The target was a WGR domain-containing protein from a Geminicoccaceae bacterium, possibly a single domain of it, with the sequence MLELCHIALIALHPEKNIRRSYRVSLGRDLLGAWSVELRYGRIGRSAQQRHLACVSLEDACRIARAHLRRRLSAPRRIGCAYQVVSFDPGADDLFLPALPIGLVAR

The starting design was a 68-residue minibinder with the sequence MRRPSLEEYGRLSPEEREALLAEWRSAARGFLERARRRLGAGYKISEEVVAESVRHLERRYERGLRAQ

Predicted complex (target, then binder):
């Protein structure tokens, strides 16, 4: 995939043995179609990787946001919040809508 | 935030490149501030994350120029 933008997050909680990474990338595949790549797993081990072919840029943005939102929606269940460690500057329109609104958490 | 074409990036003077990198750092800080509000009160903004994010984008342009 020819990457056009990304966001990378980690969740670290040594006392709970939590060392996870999650990366969402948007770009073009070898056929020139829009594509979303998900890369995730335990830091220090083989990462899982999934490629999702998309029908348009708008479709790719929707898919990327949905996967990012799902990853971020249950921080209490794993006992650790994700933190951003890398991203493309200026990707606000793509990724910010996927981040949970920090108004009031249960 | 300004995202030049590959050709425009390759023609930047040193002063123009520094101005672009400063713009990218400012945009990266703005994103992290908005992300902090959404990711929770314990999240800290790190200048190392800003620098790494700008360097990542910088490397993408540099790889693109070498491939031409």

The site combined the target's strand residues Glu3 to Ile7 and Val84 to Phe87 with the loops and helix running from Asp88 to Pro100. The binder's second helix lay against a hydrophobic surface around target Phe87 and Leu96, while its third reached the acidic Glu3 and Asp88. All structures and binding effects described here were computed, and none was established by experiment. Each trial was compared with the baseline, the best design up to that point.

With p.Leu39Gln in the binder's second helix, the target was predicted to be engaged far better than by the starting design. Leucine had packed against target Leu72 and Pro100, whereas glutamine lay against Gly102 and Val104 and hydrogen-bonded to the Gly102 backbone. An amide probably suited the exposed backbone of this loop, which a hydrocarbon cannot hydrogen-bond to. The variant became the baseline.

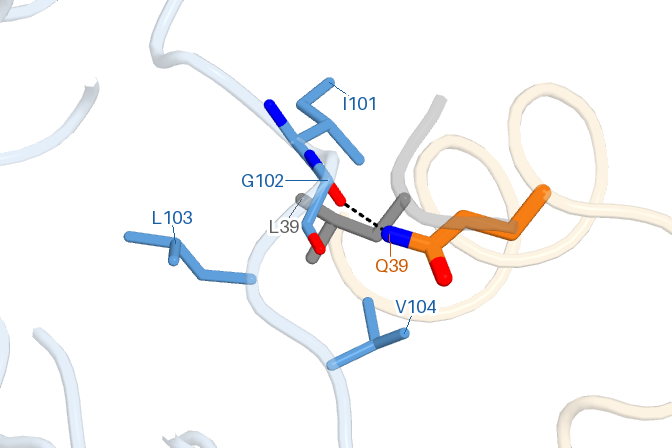
Superposed view of p.Leu39Gln beside target Ile101 to Val104, with the old side chain gray, the new one orange and target residues blue. Throughout, dashed lines are the polar contacts of just the one model drawn; the discussion ignores those that don't recur across predictions.

The main point about p.Val49Trp/p.Arg60Lys, both in the third helix, was that it greatly weakened the predicted interaction. No reliable pose emerged. Val49 had rested on target Val84, Val85 and Phe87, while Arg60 had formed salt bridges with Glu3 and Asp88. Tryptophan may have been too bulky, or lysine unable to reproduce arginine's spread of hydrogen bonds.

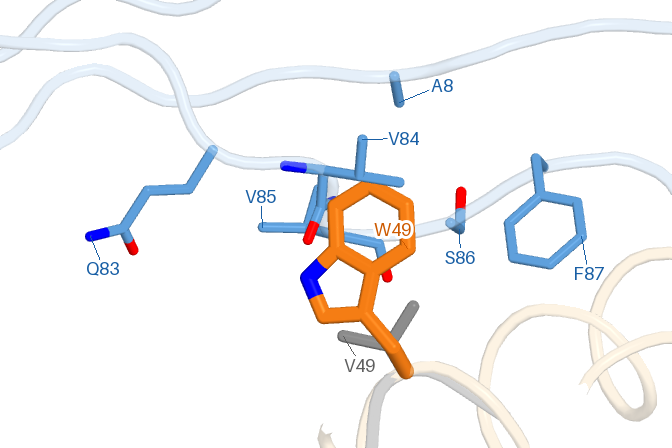
Superposed view of p.Val49Trp with target Ala8 and Gln83 to Phe87.

In the third helix, p.Glu58Arg was expected to weaken binding. Neither side chain touched the target consistently. Elsewhere, binder Arg3 gained a salt bridge to target Asp88 and binder Gln39 lost its bond to Gly102, but nothing at the substituted position explained the result.

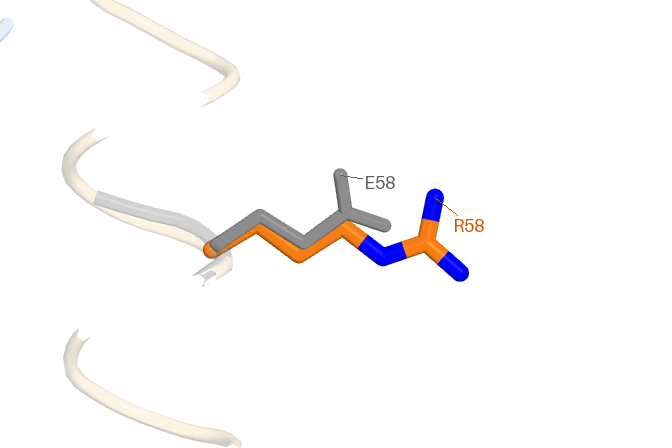
Close-up of p.Glu58Arg, with no target residue near enough to be drawn.

With p.Ala35Leu/p.Lys44Glu in place, modelled engagement was better than the baseline's, and both were retained. In the second helix, Ala35 had touched target Ile101; leucine packed against Leu96 and Leu99, and binder Arg38 gained hydrogen bonds to their backbone. Loop residue 44 went from grazing target Ala105 to having no lasting contact. Fuller hydrophobic packing was a plausible cause, although the substitutions were never separated.

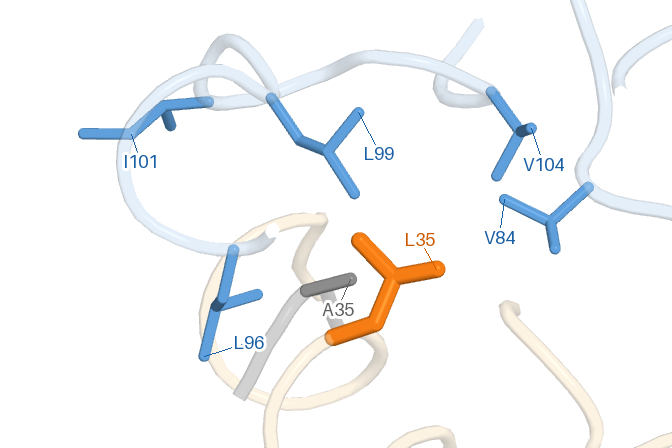
Close-up of p.Ala35Leu with target Val84, Leu96, Leu99, Ile101 and Val104.

The notable effect of p.Arg38Pro, in the second helix, was a much weaker predicted interaction. Arginine had hydrogen-bonded to the backbone of target Leu96 and Leu99; proline made no stable contact, and the binder shifted. Proline cannot donate such bonds and may also have distorted the helix.

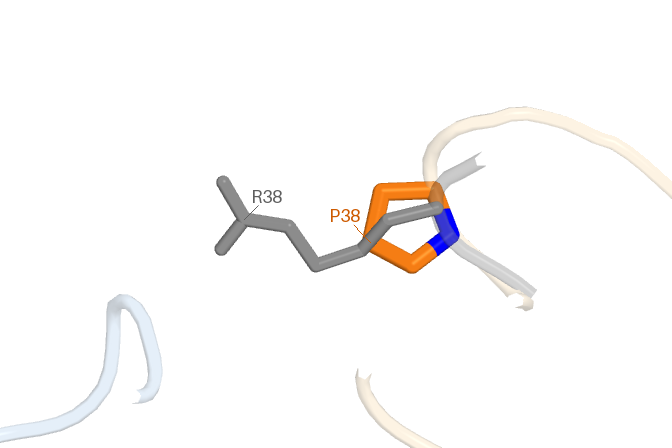
Superposed view of p.Arg38Pro, with no target residue near enough to be drawn.

The second-helix substitution p.Ala28Leu was expected to weaken binding severely. Alanine had fitted against target Phe87 and Pro89, and with leucine the binder could not be placed with confidence. The space there was probably too tight for a larger group.

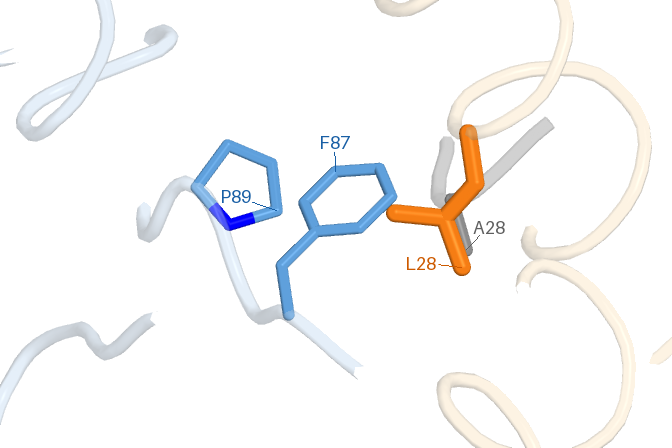
Close-up of p.Ala28Leu with target Phe87 and Pro89.

With p.Arg34His/p.Val49Leu, the target was engaged far worse in the model. Histidine, in the second helix, still touched target Leu96 but replaced the salt bridge to Asp92 with a hydrogen bond. Leu49 kept Phe87 while losing Val84 and Val85. Either the reduced charge or the poorer fit against the strand could have been responsible.

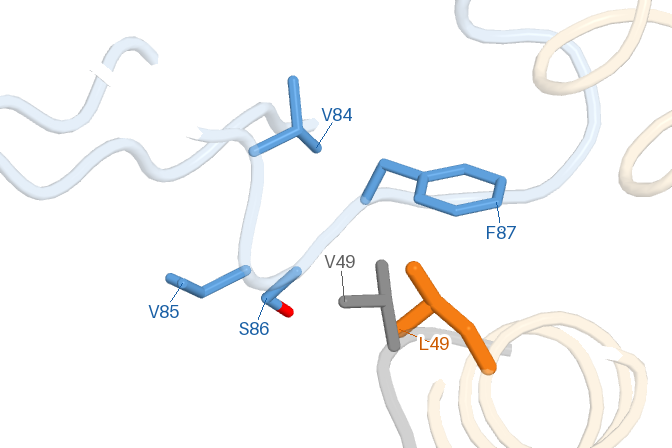
Close-up of p.Val49Leu with target Val84 to Phe87.

What stood out for p.Arg38Met/p.Arg60Ser was a large loss of predicted binding. The complex had no dependable pose. Methionine could not donate the hydrogen bonds Arg38 had made to the target's backbone, and serine lacked the reach and charge with which Arg60 had held target Glu3 and Asp88. Their separate costs remained unknown.

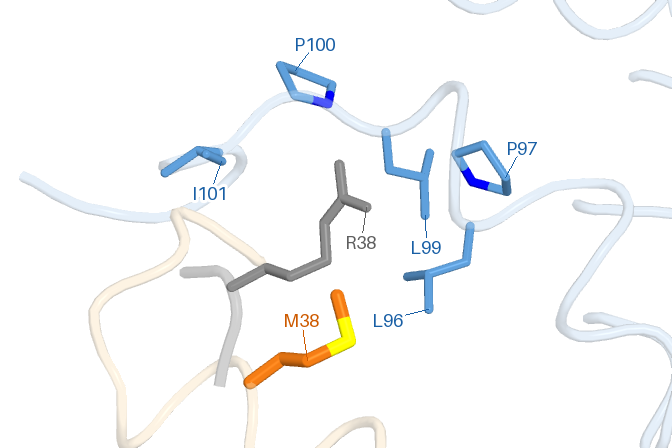
Superposed view of p.Arg38Met with target Leu96, Pro97 and Leu99 to Ile101.

Tried again on the baseline that now carried Leu35 and Glu44, p.Glu58Arg was expected to improve binding, and it was carried forward. Residue 58 again made no persistent contact, so the interface offered no explanation. The reversal might have reflected the binder's altered charge distribution, or simply variation between predictions.

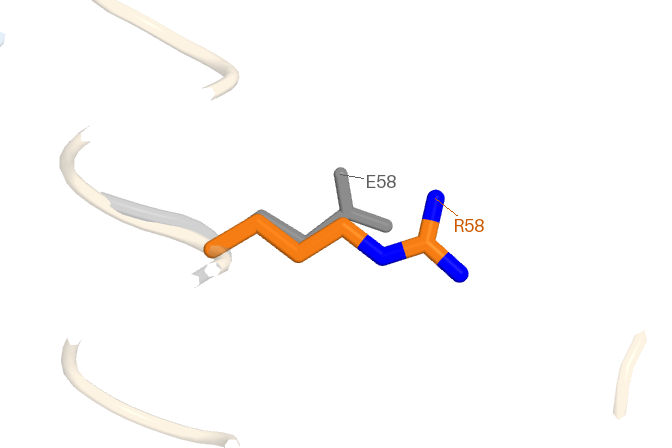
Close-up of p.Glu58Arg, with no target residue within drawing range.

With p.Arg34Asp in place, predicted engagement fell far below the baseline's. Arginine had packed on target Leu96 and formed salt bridges with Asp92 and Asp93, whereas aspartate held no regular contact. A short acidic side chain was presumably repelled by this acidic pair, consistent with the earlier variant containing histidine here.

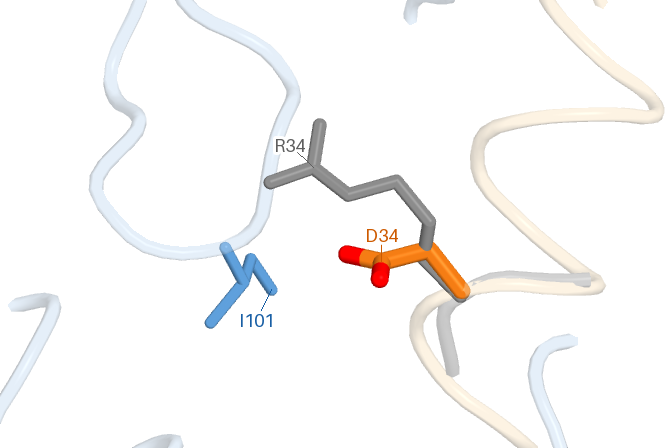
Superposed view of p.Arg34Asp with target Ile101.

The chief consequence of p.Phe31Tyr/p.Val49Asp was a greatly weakened interaction in the model. No convincing pose was found. Phe31, in the second helix, had nestled among target residues including Phe87, Phe95, Leu96 and Leu99, and Val49 had covered Val85 and Phe87. Burying either a hydroxyl or a carboxylate against such nonpolar surfaces could have been costly.

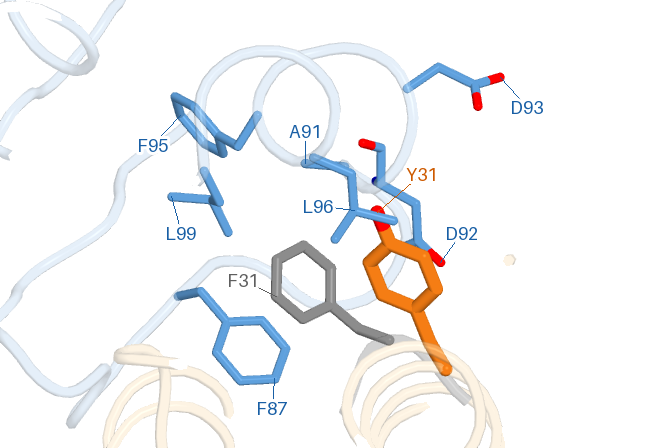
Superposed view of p.Phe31Tyr with target Phe87, Ala91 to Asp93, Phe95, Leu96 and Leu99.

The pair p.Ala28Tyr/p.Ser53Ala was expected to reduce binding sharply. Tyrosine kept target Phe87 but exchanged Pro89 for Asp92, and Ala53, in the third helix, lacked serine's hydrogen bond to the Phe87 backbone. The binder moved, and its Arg3 lost its bonds to target Leu4 and Asp88. Crowding and the missing hydroxyl may both have contributed.

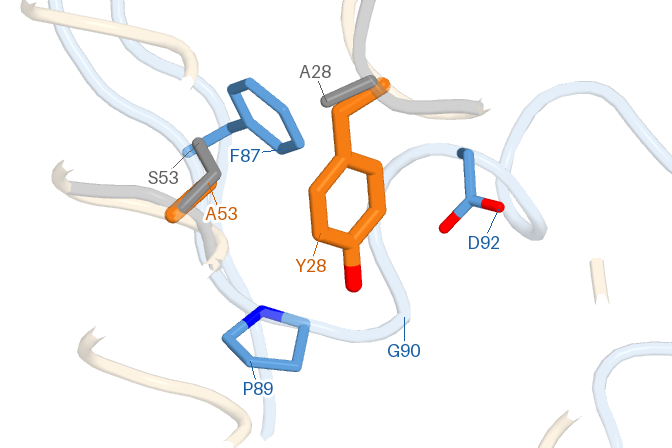
Superposed view of p.Ala28Tyr/p.Ser53Ala with target Phe87, Pro89, Gly90 and Asp92.

With p.Leu57Ile in the third helix, the target was predicted to be engaged far worse. Isoleucine retained leucine's contact with target Pro89 and added Asp88, while binder Met1 and Arg60 lost packing on Gly90 and Leu4, respectively. Branching nearer the backbone may have disturbed the fit, but these modest changes hardly accounted for so large an effect.

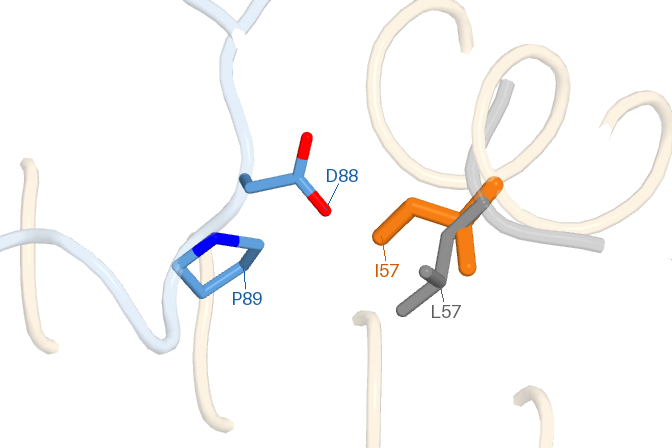
Close-up of p.Leu57Ile with target Asp88 and Pro89.

The essential result for p.Gly30Tyr, in the second helix, was a weaker predicted interaction. Both residues only brushed target Asp92, so the ring added little. Binder Leu35 lost target Leu96, and binder Gln39 lost Ile101 and its bond to Gly102, suggesting an indirect effect along the helix.

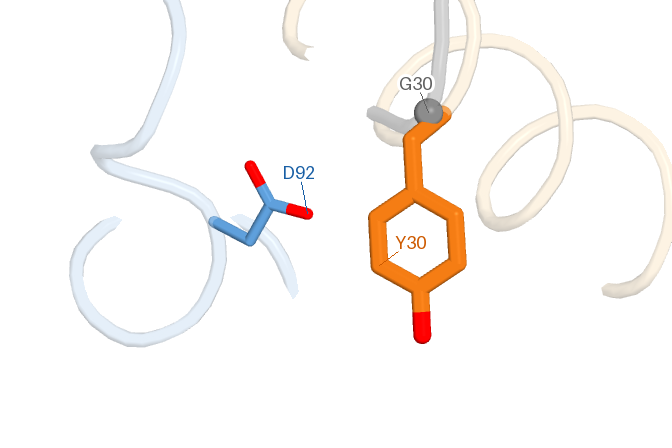
Close-up of p.Gly30Tyr with target Asp92.

In the loop between the second and third helices, p.Tyr43Leu was expected to weaken binding greatly. Tyrosine had packed on target Val104, but leucine only skimmed Leu72 and Tyr82 to Val84. The pose changed, and binder Phe31 and Leu35 lost target Leu99. The longer aromatic side chain may have helped hold this edge in register.

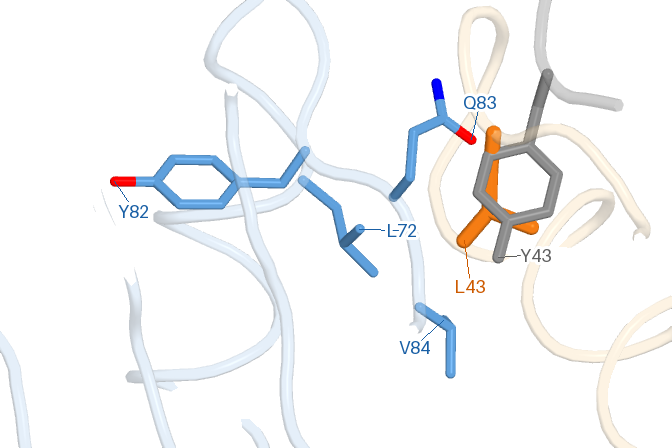
Superposed view of p.Tyr43Leu with target Leu72 and Tyr82 to Val84.

With p.His56Phe in the third helix, modelled engagement was far poorer. Phenylalanine preserved the packing against target His6 but not histidine's hydrogen bonds to Glu3 and Arg23, and binder Gln39 also lost its bonds to Pro100 and Gly102. The ring's nitrogens therefore seemed to matter as well as its flat shape.

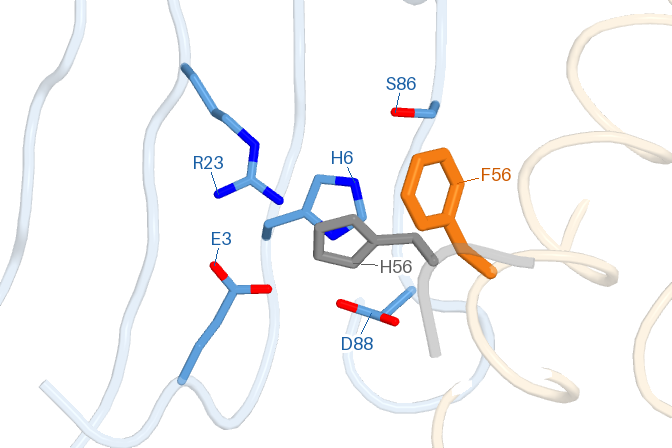
Close-up of p.His56Phe with target Glu3, His6, Arg23, Ser86 and Asp88.

The central finding for p.Ala28Lys was that it greatly weakened predicted binding. Lysine formed a salt bridge with target Asp92 but gave up alanine's contact with Pro89. The binder was displaced, and its Met1 left target Pro89 and Gly90. The new ion pair apparently could not compensate for extra bulk.

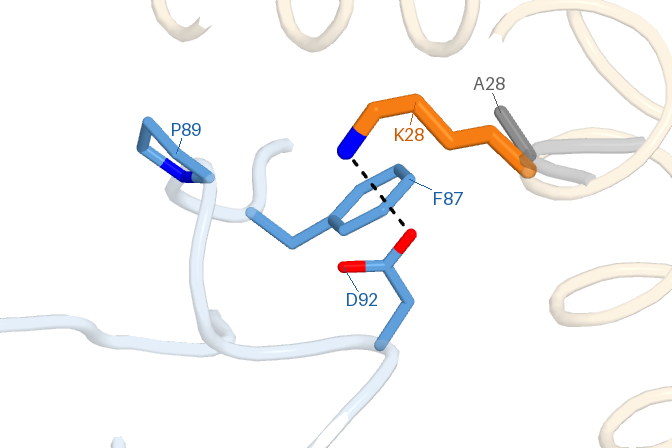
Superposed view of p.Ala28Lys with target Phe87, Pro89 and Asp92.

On its own, p.Ser53Ala was expected to weaken binding substantially. Alanine packed on target Phe87 and Pro89, but the hydrogen bond to the Phe87 backbone disappeared with no other contact lost. This pointed to the hydroxyl itself, whose removal might have sufficed to explain the earlier result with Tyr28.

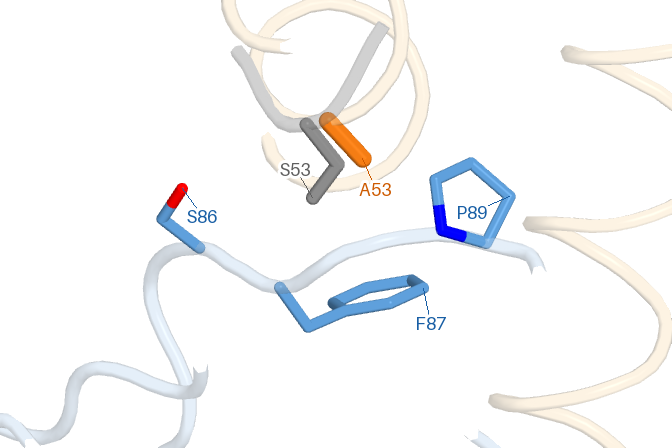
Close-up of p.Ser53Ala with target Ser86, Phe87 and Pro89.

With p.Ala28Leu introduced into the current baseline, the target was again predicted to be engaged far worse. This time the binder adopted a different pose, in which leucine touched target Phe87 but not Pro89. Every enlargement tried at this position was thus consistent with a lack of room.

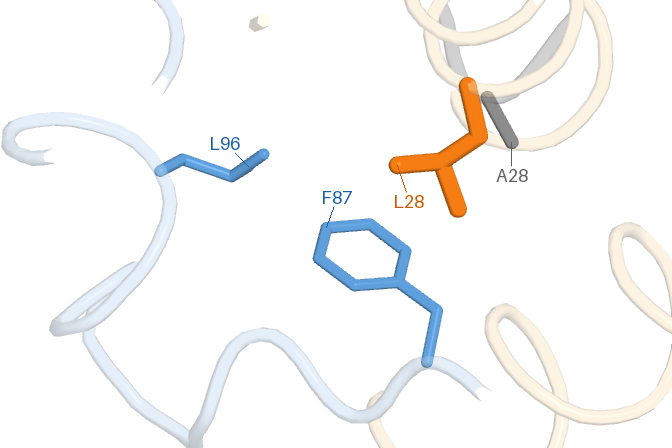
Superposed view of p.Ala28Leu with target Phe87 and Leu96.

The best design carried p.Ala35Leu/p.Leu39Gln/p.Lys44Glu/p.Glu58Arg. Its interface was modelled with confidence, and it was predicted to bind far better than the starting design. Its sequence was MRRPSLEEYGRLSPEEREALLAEWRSAARGFLERLRRRQGAGYEISEEVVAESVRHLRRRYERGLRAQ

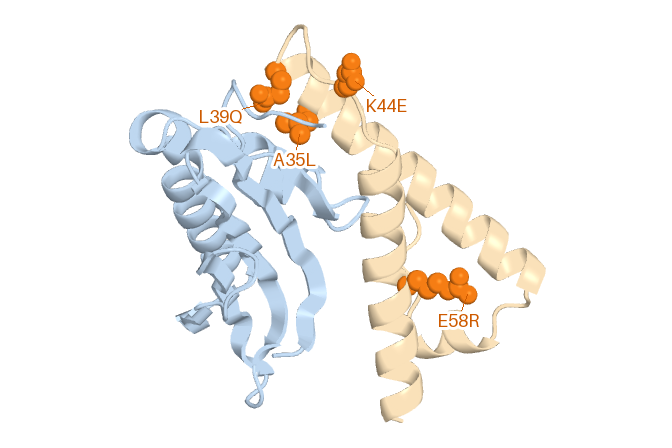
The final complex, with the target pale blue, the binder pale orange and side chains differing from the start as orange spheres.

Overall, the predictions favored a closely fitted hydrophobic core bordered by polar anchors. In the binder's core, they favored a small alanine at 28 against target Phe87 and Pro89, leucine rather than isoleucine at 57, and tyrosine at 43 against Val104. Phe31, Leu35 and Val49 supplied further nonpolar packing, although these positions were only varied in pairs.

The target's exposed backbone was best met by hydrogen-bond donors: Gln39 for the loop from Pro100 to Leu103, Arg38 for Leu96 and Leu99, and Ser53 for Phe87. Its charged side chains were matched by binder Arg34 at Asp92 and Asp93, His56 at Glu3 and Arg23, and Arg60 at Glu3 and Asp88, though Arg60 was never changed alone. Glu44 and Arg58 had no clear interface role. The predictions argued against bulk at 28 or 30, negative charge at 34, proline at 38, and trading a hydrogen-bonding side chain at the interface for a nonpolar one of similar shape.